# Fitting a helical minibinder to a thioredoxin surface

How do you hold on to a protein surface made largely of loops and a short helix? Its greasy side chains need cover, while the hydroxyls and backbone groups between them need hydrogen-bond partners if they are to give up water. That is the problem posed by our target, a thioredoxin from an unclassified member of the Acidobacteriota, and we approach it with a 78-residue minibinder.

Here is the target: MLELFDKTFDDTVSKTKGLILIDCYSEDCPPCQALEPILDKLKMEFSGRVTFFKLNVLKNPDMMGRFSLFSVPTLLFIYQGKPIAEIIGAFPEKTIHLKMQSLLEGIPEFQVD

And here is the starting binder: QSLREEIEEKLEEVEEAMKKDPGNPNYIVMYQFLKYLLKKLDEEGEDDVDEETKRRIRRAMRKMRRMIKYYEELANNQ

Computed backbone of the complex, before any changes:
Amino acid sequence: MLELFDKTFDDTVSKTKGLILIDCYSEDCPPCQALEPILDKLKMEFSGRVTFFKLNVLKNPDMMGRFSLFSVPTLLFIYQGKPIAEIIGAFPEKTIHLKMQSLLEGIPEFQVD
Amino acid sequence: QSLREEIEEKLEEVEEAMKKDPGNPNYIVMYQFLKYLLKKLDEEGEDDVDEETKRRIRRAMRKMRRMIKYYEELANNQ
């Protein structure tokens, strides 16, 4: 899972198509650590539709301020360069999976006709 | 009350919560977020911050208050 930084955020996001999920975390965060295996599994399941990144909130103050990241973990969802949803806190895989499916259904590229 | 004064009051609230629960990473993140906001106000001037940004900041601080209350209830267990 690729790491984002203040200086690389816009360039990386602008080159990424589809839905983006950013795992906003900090060090010494047990709920953040518990989320990692869940996100690894979801990354494999949603490959090709959702691109996963990580962002260390405390090491990236510009992104912290821009997206109002005052709590960890926070899952930030971005489409076409804009934040469209977030999940604040650690949740079960099923909750995150349902949110991802719901967001994809609202994106024309992934709608089934 | 000015946006700076609101942020400073929230920072005091977070600092007090952090003293009672120093291992909670959310207080550390909240603290750093509020310090970032104060630094930006010093650099850009409060009068130059647009109203949409002020509304987002105030909304974030309201969520922080609710989260602090929740974490304090968990820690107390009475």
């Amino acid at each position: 899972m690729l790491e984002l930084f203040d200086k690389t955020f816009d360039d990386t996001v602008s080159k990424t198509k589809g839905l983006i999920l950013i795992d906003c975390y900090s060090e010494d965060c047990p709920p953040c650590q518990a989320l990692e295996p869940i996100l690894d599994k979801l990354k494999m399941e949603f490959s090709g539709r959702v691109t996963f990144f990580k962002l260390n909130v405390l090491k990236n103050p510009d992104m912290m301020g821009r997206f109002s990241l005052f709590s960890v973990p926070t899952l930030l969802f971005i489409y076409q360069g804009k934040p469209i949803a977030e999940i604040i806190g650690a949740f079960p895989e099923k909750t995150i999976h349902l949110k991802m499916q719901s967001l994809l259904e609202g994106i024309p590229e992934f709608q089934v006709d | 009350q000015s946006l700076r004064e609101e942020i400073e009051e929230k920072l005091e609230e977070v600092e007090e919560a952090m003293k009672k629960d120093p291992g909670n990473p959310n207080y550390i993140v909240m603290y750093q977020f509020l310090k970032y906001l104060l630094k930006k106000l010093d650099e850009e001037g409060e009068d130059d911050v647009d109203e949409e940004t002020k509304r987002r900041i105030r909304r974030a601080m309201r969520k922080m208050r609710r989260m602090i209350k929740y974490y304090e209830e968990l820690a107390n267990n009475q």

Everything that follows, structures and binding outcomes alike, is a computer prediction rather than a measurement.

At the start, the binder's helix 2 lies across the site. Its P25 rests against target C29, and its N26 hydrogen-bonds to target S71 and the backbone of V72. Binder V29, Q32, F33 and Y36 follow along a strip formed by target L58, P61, M64, G65, S68, F70 and V72. From helix 3, binder A60, K63, M64 and M67 gather around target F70, with K63 also forming a salt bridge to target E86.

Each round mutates the best design so far, the incumbent, and is judged against it. Mutations always refer to the binder.

## Round 1: I28T + A60S

I28T + A60S scores level with the starting design, which remains the incumbent. In helix 2, threonine only grazes target L58, as isoleucine did. In helix 3, serine sits against target F70 just as alanine did, and binder M67 picks up target I88. Both positions seem able to accept a small polar group.

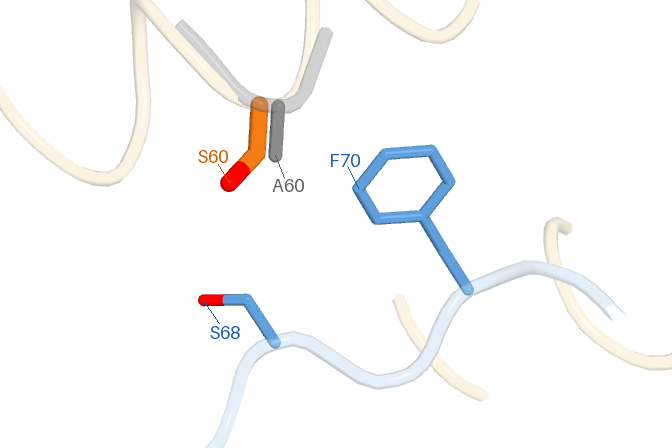
A60S is shown with target S68 and F70, the old side chain in gray, the new one in orange and the target's residues in blue. Dashes in these pictures mark polar contacts in a single prediction; only those that persist from model to model count as bonds in the text.

## Round 2: Y36T + M64F

Y36T + M64F is computed to be strongly unfavorable, and the model cannot place the binder reliably. Binder Y36 had covered target P61, M64 and G65, while binder M64 lay against target F70. Threonine may be too short to replace the tyrosine, or phenylalanine too rigid to replace the methionine; the pair doesn't tell us which.

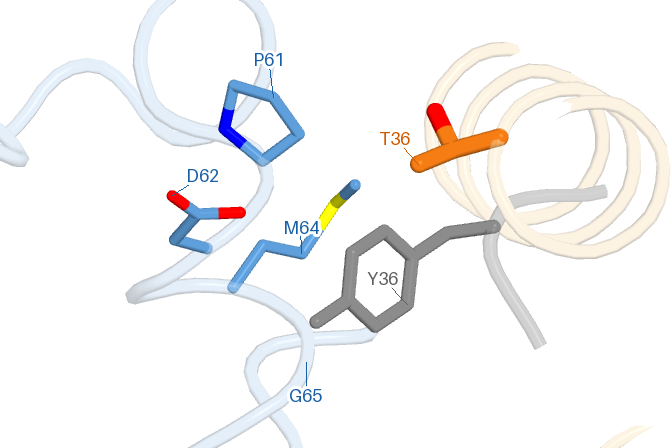
Y36T appears beside target P61, D62, M64 and G65.

## Round 3: V29E + F33H

With V29E + F33H, the design scores far below the incumbent and has no dependable binding mode. Binder V29 had fitted among target L58, F70 and V72, and binder F33 against target M64, S68 and F70. A carboxylate and a polar ring are plausibly costly to bury in such greasy surroundings.

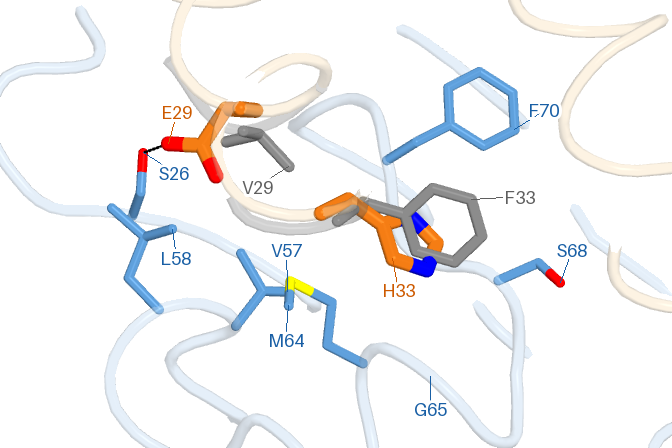
V29E + F33H is drawn with target residues including L58, M64, S68 and F70.

## Round 4: V29S + F33L

V29S + F33L also scores far below the incumbent, again with no trustworthy placement. There is no new charge this time, but serine offers target L58 and V72 less hydrocarbon than valine, and leucine lacks the ring that met target F70. Lost nonpolar surface could explain it, though the blame can't be divided.

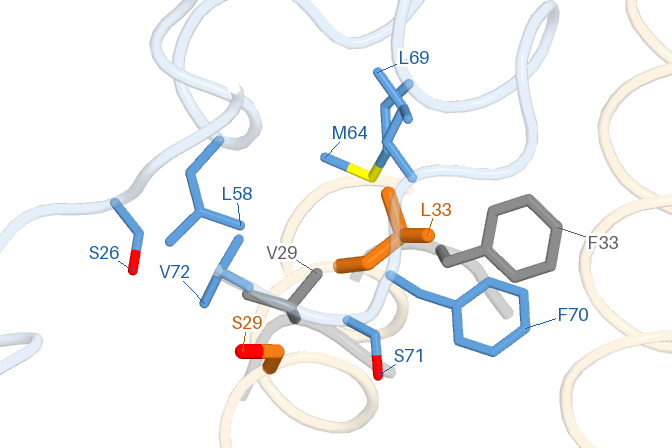
V29S + F33L is seen with target L58, M64, F70 and V72 among the surrounding residues.

## Round 5: Q32I

Q32I is computed to be about neutral and is not kept. Glutamine, in helix 2, leaned on target L58, and isoleucine reaches target M64 as well. Meanwhile binder M67 loses touch with target S71. The added hydrophobic contact brings no net predicted benefit.

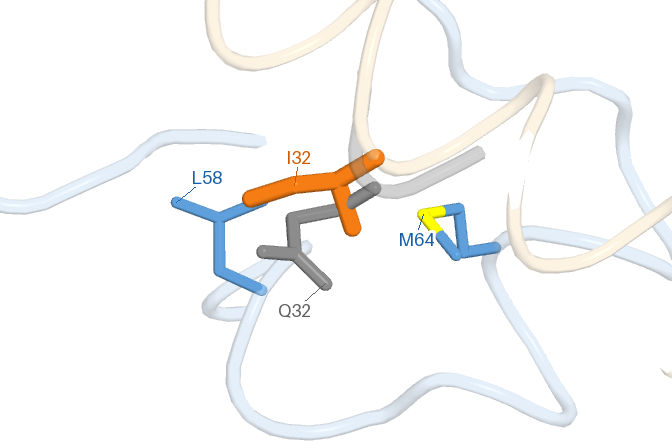
Q32I is shown next to target L58 and M64.

## Round 6: Q32A

Q32A scores above the incumbent and takes its place. Where glutamine pressed against target L58, alanine merely brushes L58 and M64, and binder M67 gains target I88. Direct contact hardly explains the improvement. Perhaps alanine's strong helical preference steadies helix 2, or its small size lets neighboring residues settle.

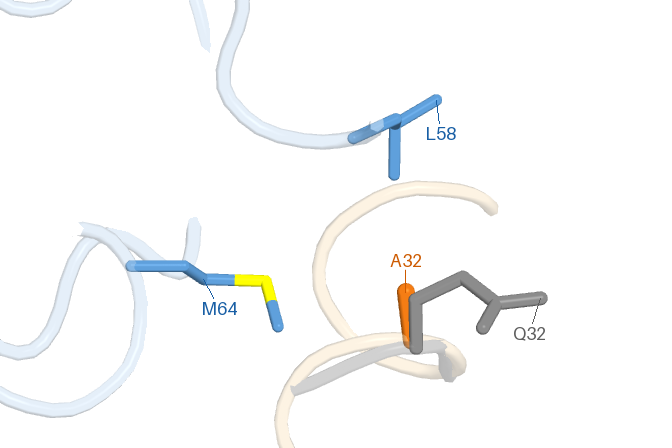
Q32A is shown next to target L58 and M64.

## Round 7: F33A

F33A, on its own, is computed to be strongly unfavorable. Alanine still touches target M64 and F70 but no longer reaches S68. The effect spreads, too: binder M30, K63 and M67 all lose their hold on target F70. We can infer that the phenyl ring both fills space and helps seat F70 against the two helices.

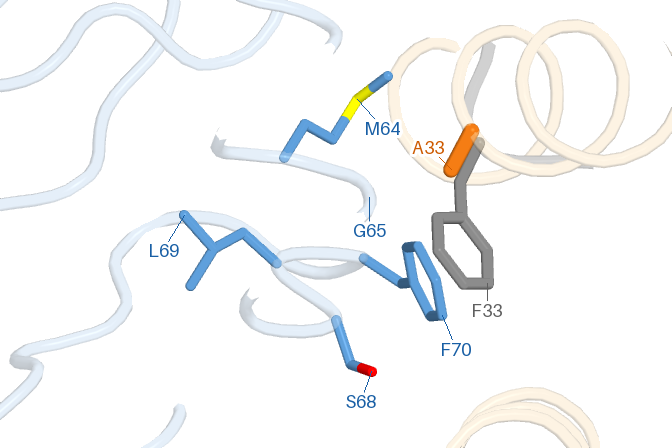
F33A appears with target M64, G65, S68, L69 and F70.

## Round 8: F33K + M64H

F33K + M64H scores far below the incumbent. Lysine keeps contact with target M64 and F70 and hydrogen-bonds to the target backbone at M64, G65 and F67. Histidine stays beside target F70, reaches I88, and bonds to S71 and the backbone of S68 and S71. However, binder N26 lets go of target S71, and binder Y36 of target P61. The new hydrogen bonds probably don't repay the burial of polar groups and the loss of established contacts.

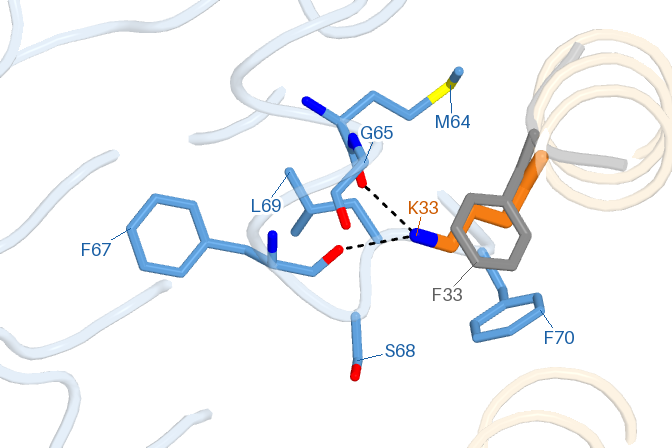
F33K is drawn with target M64, G65, F67, S68, L69 and F70.

## Round 9: A32V + K63W

A32V + K63W is computed to be unfavorable, though less severely. Valine makes fuller contact with target L58 and M64 than alanine did. Tryptophan lies against target F70 and I88, giving up lysine's salt bridge to target E86. Binder M67 loses those same residues, F70 and I88, and binder M30 loses F70. The big indole may be crowding its neighbors out, but valine could contribute too.

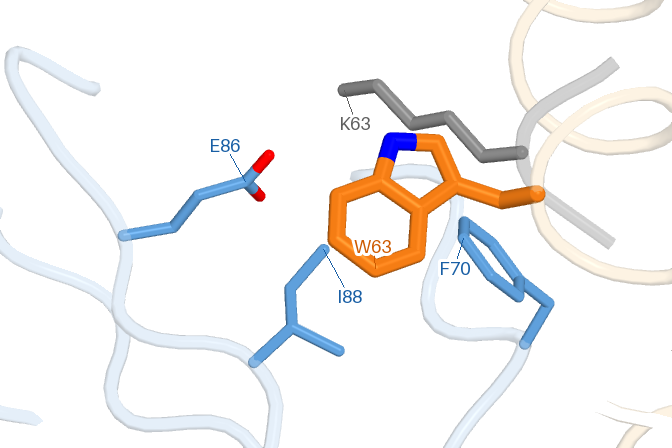
K63W is seen beside target F70, E86 and I88.

## Round 10: F33M + Y71W

F33M + Y71W lands far below the incumbent. Methionine preserves the contacts with target M64 and S68 but misses F70. In helix 3, Y71 only skimmed target S71, and tryptophan finds no lasting partner. Given the alanine result, position 33 is the likelier cause: a flexible chain may be a poor substitute for a flat ring.

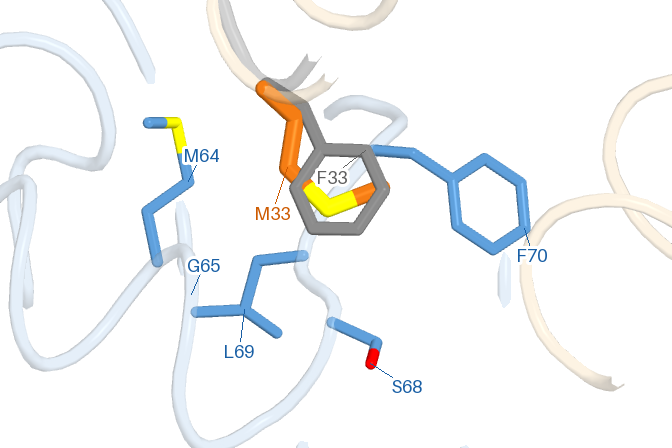
F33M is shown with target M64, G65, S68, L69 and F70.

## Round 11: N26M + K63N

N26M + K63N is computed to be highly unfavorable, leaving the binder's position uncertain. Methionine cannot reproduce asparagine's hydrogen bonds to target S71 and the V72 backbone. At position 63, asparagine has neither lysine's charge for target E86 nor its long hydrocarbon stem for target F70. Either loss could matter.

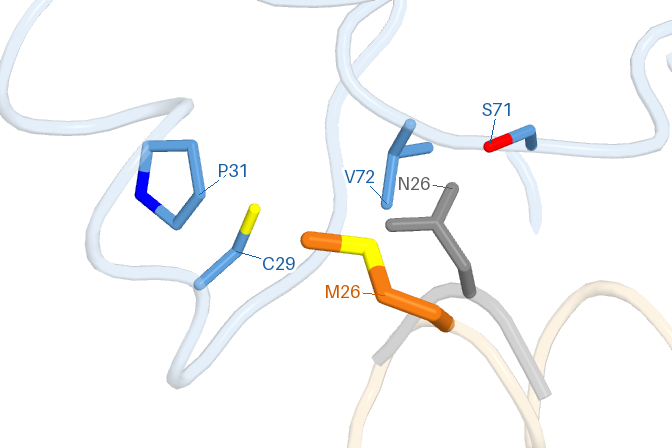
N26M appears with target C29, P31, S71 and V72.

## Round 12: P25L + K63L

P25L + K63L is computed to be favorable and becomes the incumbent. Leucine at position 25 keeps proline's contact with target C29 and adds V72. Leucine at 63 stays against target F70 without the salt bridge, and binder R59 now pairs with target E86 instead. Binder Y36 gains a hydrogen bond to target D62, and binder R56 one to the backbone of target R66. In exchange, binder V29, M30 and M67 lose target V72, F70 and I88, respectively. So lysine's salt bridge appears dispensable, although neither leucine can claim the gain alone.

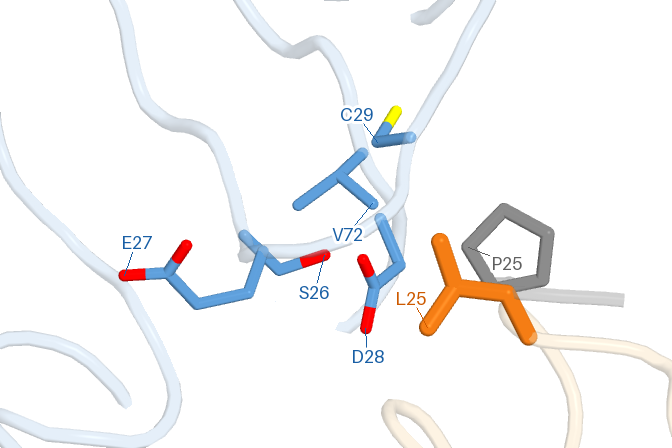
P25L is drawn with target S26, E27, D28, C29 and V72.

## Round 13: K54R

K54R leaves the score essentially unchanged, and the incumbent stays. Neither lysine nor arginine at this helix 3 position has a persistent contact with the target, although binder M30 regains target F70. That is unsurprising for a swap that preserves charge away from the interface.

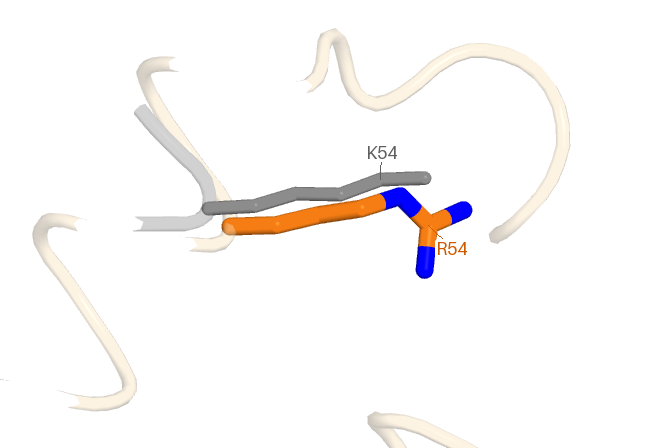
K54R is shown with no target residue near enough to be drawn.

## Round 14: N26D + R56K

N26D + R56K scores far below the incumbent. Aspartate retains the hydrogen bonds to target S71 and the V72 backbone, though it nestles less closely against S71. Lysine, in helix 3, keeps arginine's bond to the backbone of target R66 but drops the one to target S68. Binder V29 and M30 even regain target V72 and F70. These modest shifts don't account for so large a fall.

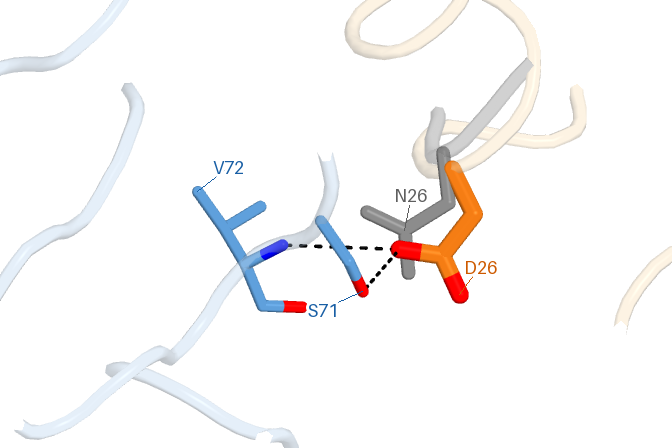
N26D is seen beside target S71 and V72.

## Round 15: F33L + Y36L

F33L + Y36L is computed to be strongly unfavorable, and no convincing complex emerges. The two binder rings had covered the target from P61 to G65 and on to S68 and F70, with tyrosine hydrogen-bonding to D62. Leucines keep the greasy character, which suggests that shape and reach matter in at least one of these positions.

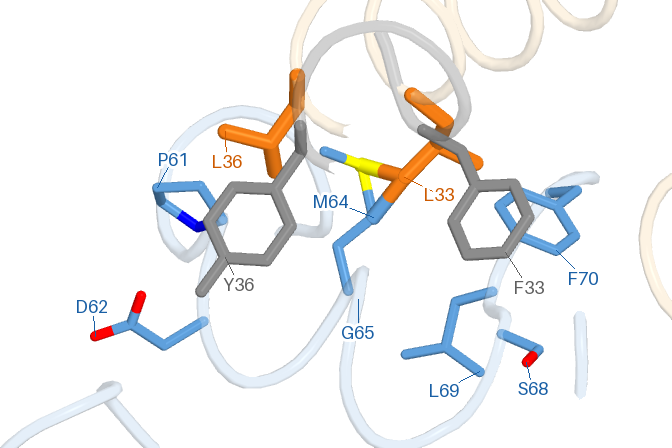
F33L + Y36L appears with target P61, D62, M64, G65, S68, L69 and F70.

## Round 16: I28V

I28V scores on a par with the incumbent and is set aside. Isoleucine has no regular target partner here, and valine only just reaches target L58. A backbone hydrogen bond appears between binder M30 and target F70, with no evident payoff. As in round 1, position 28 looks peripheral.

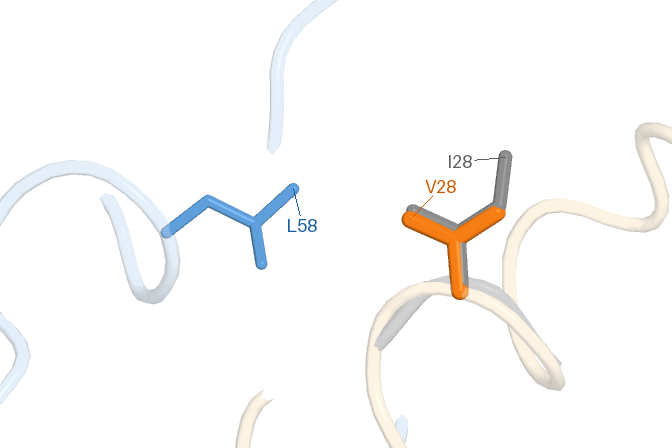
I28V is shown beside target L58.

## Round 17: N26L + F33Q

With N26L + F33Q, the score falls far below the incumbent's, and the model settles on no reliable arrangement. Leucine's side chain cannot hydrogen-bond to target S71 or V72, while glutamine brings an amide to the greasy patch around target M64 and F70. Each plausibly offers the opposite of the chemistry its surroundings call for.

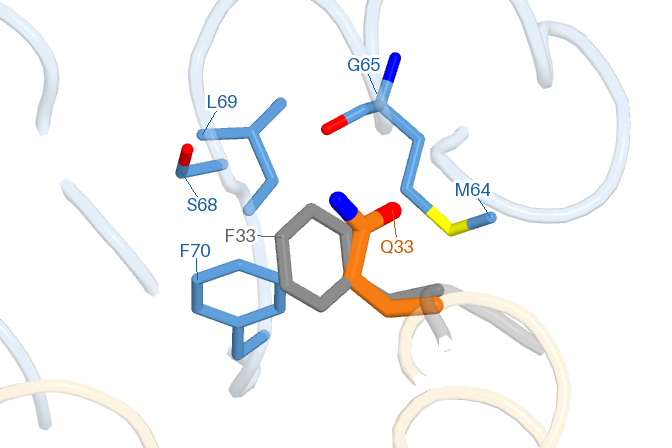
F33Q is drawn with target M64, G65, S68, L69 and F70.

## Round 18: F33S + Y36F

F33S + Y36F is computed to be highly unfavorable. Serine touches target M64 and F70 and bonds to the L69 backbone, but loses G65 and S68. Phenylalanine at 36 still covers target P61, D62 and G65, without tyrosine's M64 contact or its hydrogen bond to D62. Binder R56 also releases the target R66 backbone. Shrinking residue 33 could be enough to explain this, so we learn little about the tyrosine hydroxyl.

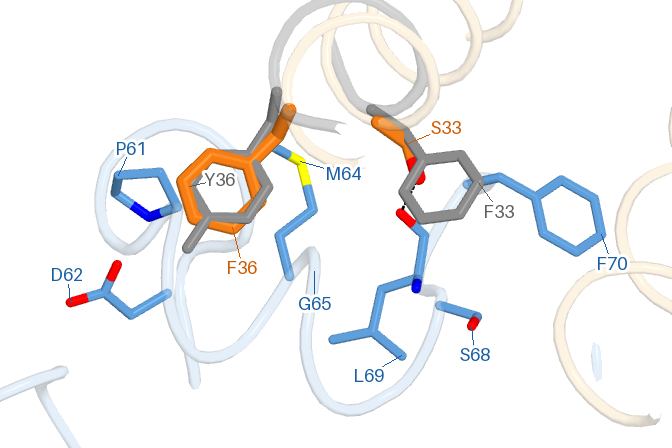
F33S + Y36F is seen with target P61, D62, M64, G65, S68, L69 and F70.

## Round 19: L25P + N26D

L25P + N26D scores above the incumbent and is carried forward. The restored proline touches target C29 and gives up V72, which binder V29 recovers. Aspartate preserves asparagine's close fit to target S71 and its hydrogen bonds to S71 and the V72 backbone. Binder F33 loses target G65, and binder Y36 loses target D62.

A carboxylate is a good acceptor for a hydroxyl or a backbone NH, yet this same mutation was part of the large drop in round 14. There it came with L25 and K56, and here with P25 and R56. Proline may position the aspartate better, or R56K may have caused that drop; the contacts don't decide it.

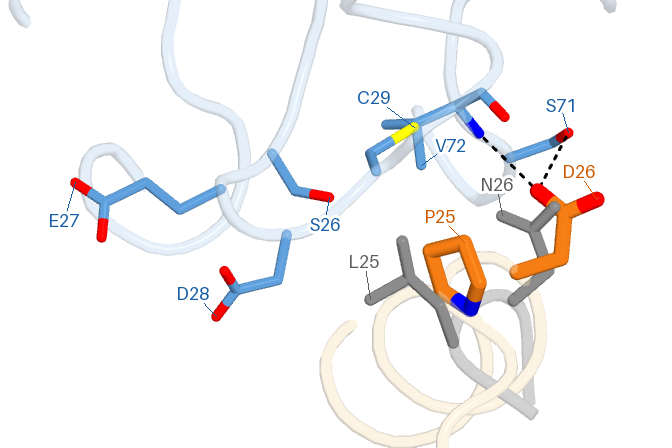
L25P + N26D appears with target S26, E27, D28, C29, S71 and V72.

## What this target wants from a binder

The best design overall comes from round 19 and differs from the start by N26D + Q32A + K63L. It scores far above the starting binder, and its interface is predicted with confidence.

Here is its sequence: QSLREEIEEKLEEVEEAMKKDPGNPDYIVMYAFLKYLLKKLDEEGEDDVDEETKRRIRRAMRLMRRMIKYYEELANNQ

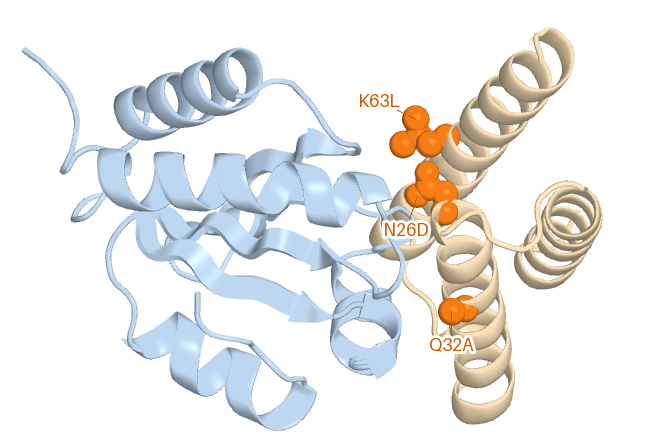
The whole final complex has the target in pale blue, the binder in pale orange and the side chains that differ from the start as orange spheres.

The predictions favor a hydrophobic cradle around target F70. Binder F33 is its best-supported member: every design that replaces it scores far lower, including the one with alanine as the only change. Binder V29 adds a compact nonpolar group among target L58, F70 and V72, while A60, L63, M64 and M67 close in from helix 3. Binder Y36 extends the cover over target P61, M64 and G65. The case for keeping binder V29, Y36 and M64 is less direct, because they only ever change alongside other mutations.

At the polar end of the site, the predictions favor a short hydrogen-bonding side chain at binder position 26, facing target S71 and the V72 backbone. The best design uses aspartate there, next to P25. Alanine is preferred at binder position 32, and leucine serves at 63 without a salt bridge. Binder positions 28 and 54 tolerate the substitutions tried, as does 60 with serine.

The things to avoid, on these predictions, are losing the ring at binder position 33, burying charged or strongly polar groups in the cradle, and putting a greasy side chain at 26. Be wary, too, of adding bulk at 32 or 63 just to touch more of the target, since extra contacts alone do not promise better predicted binding.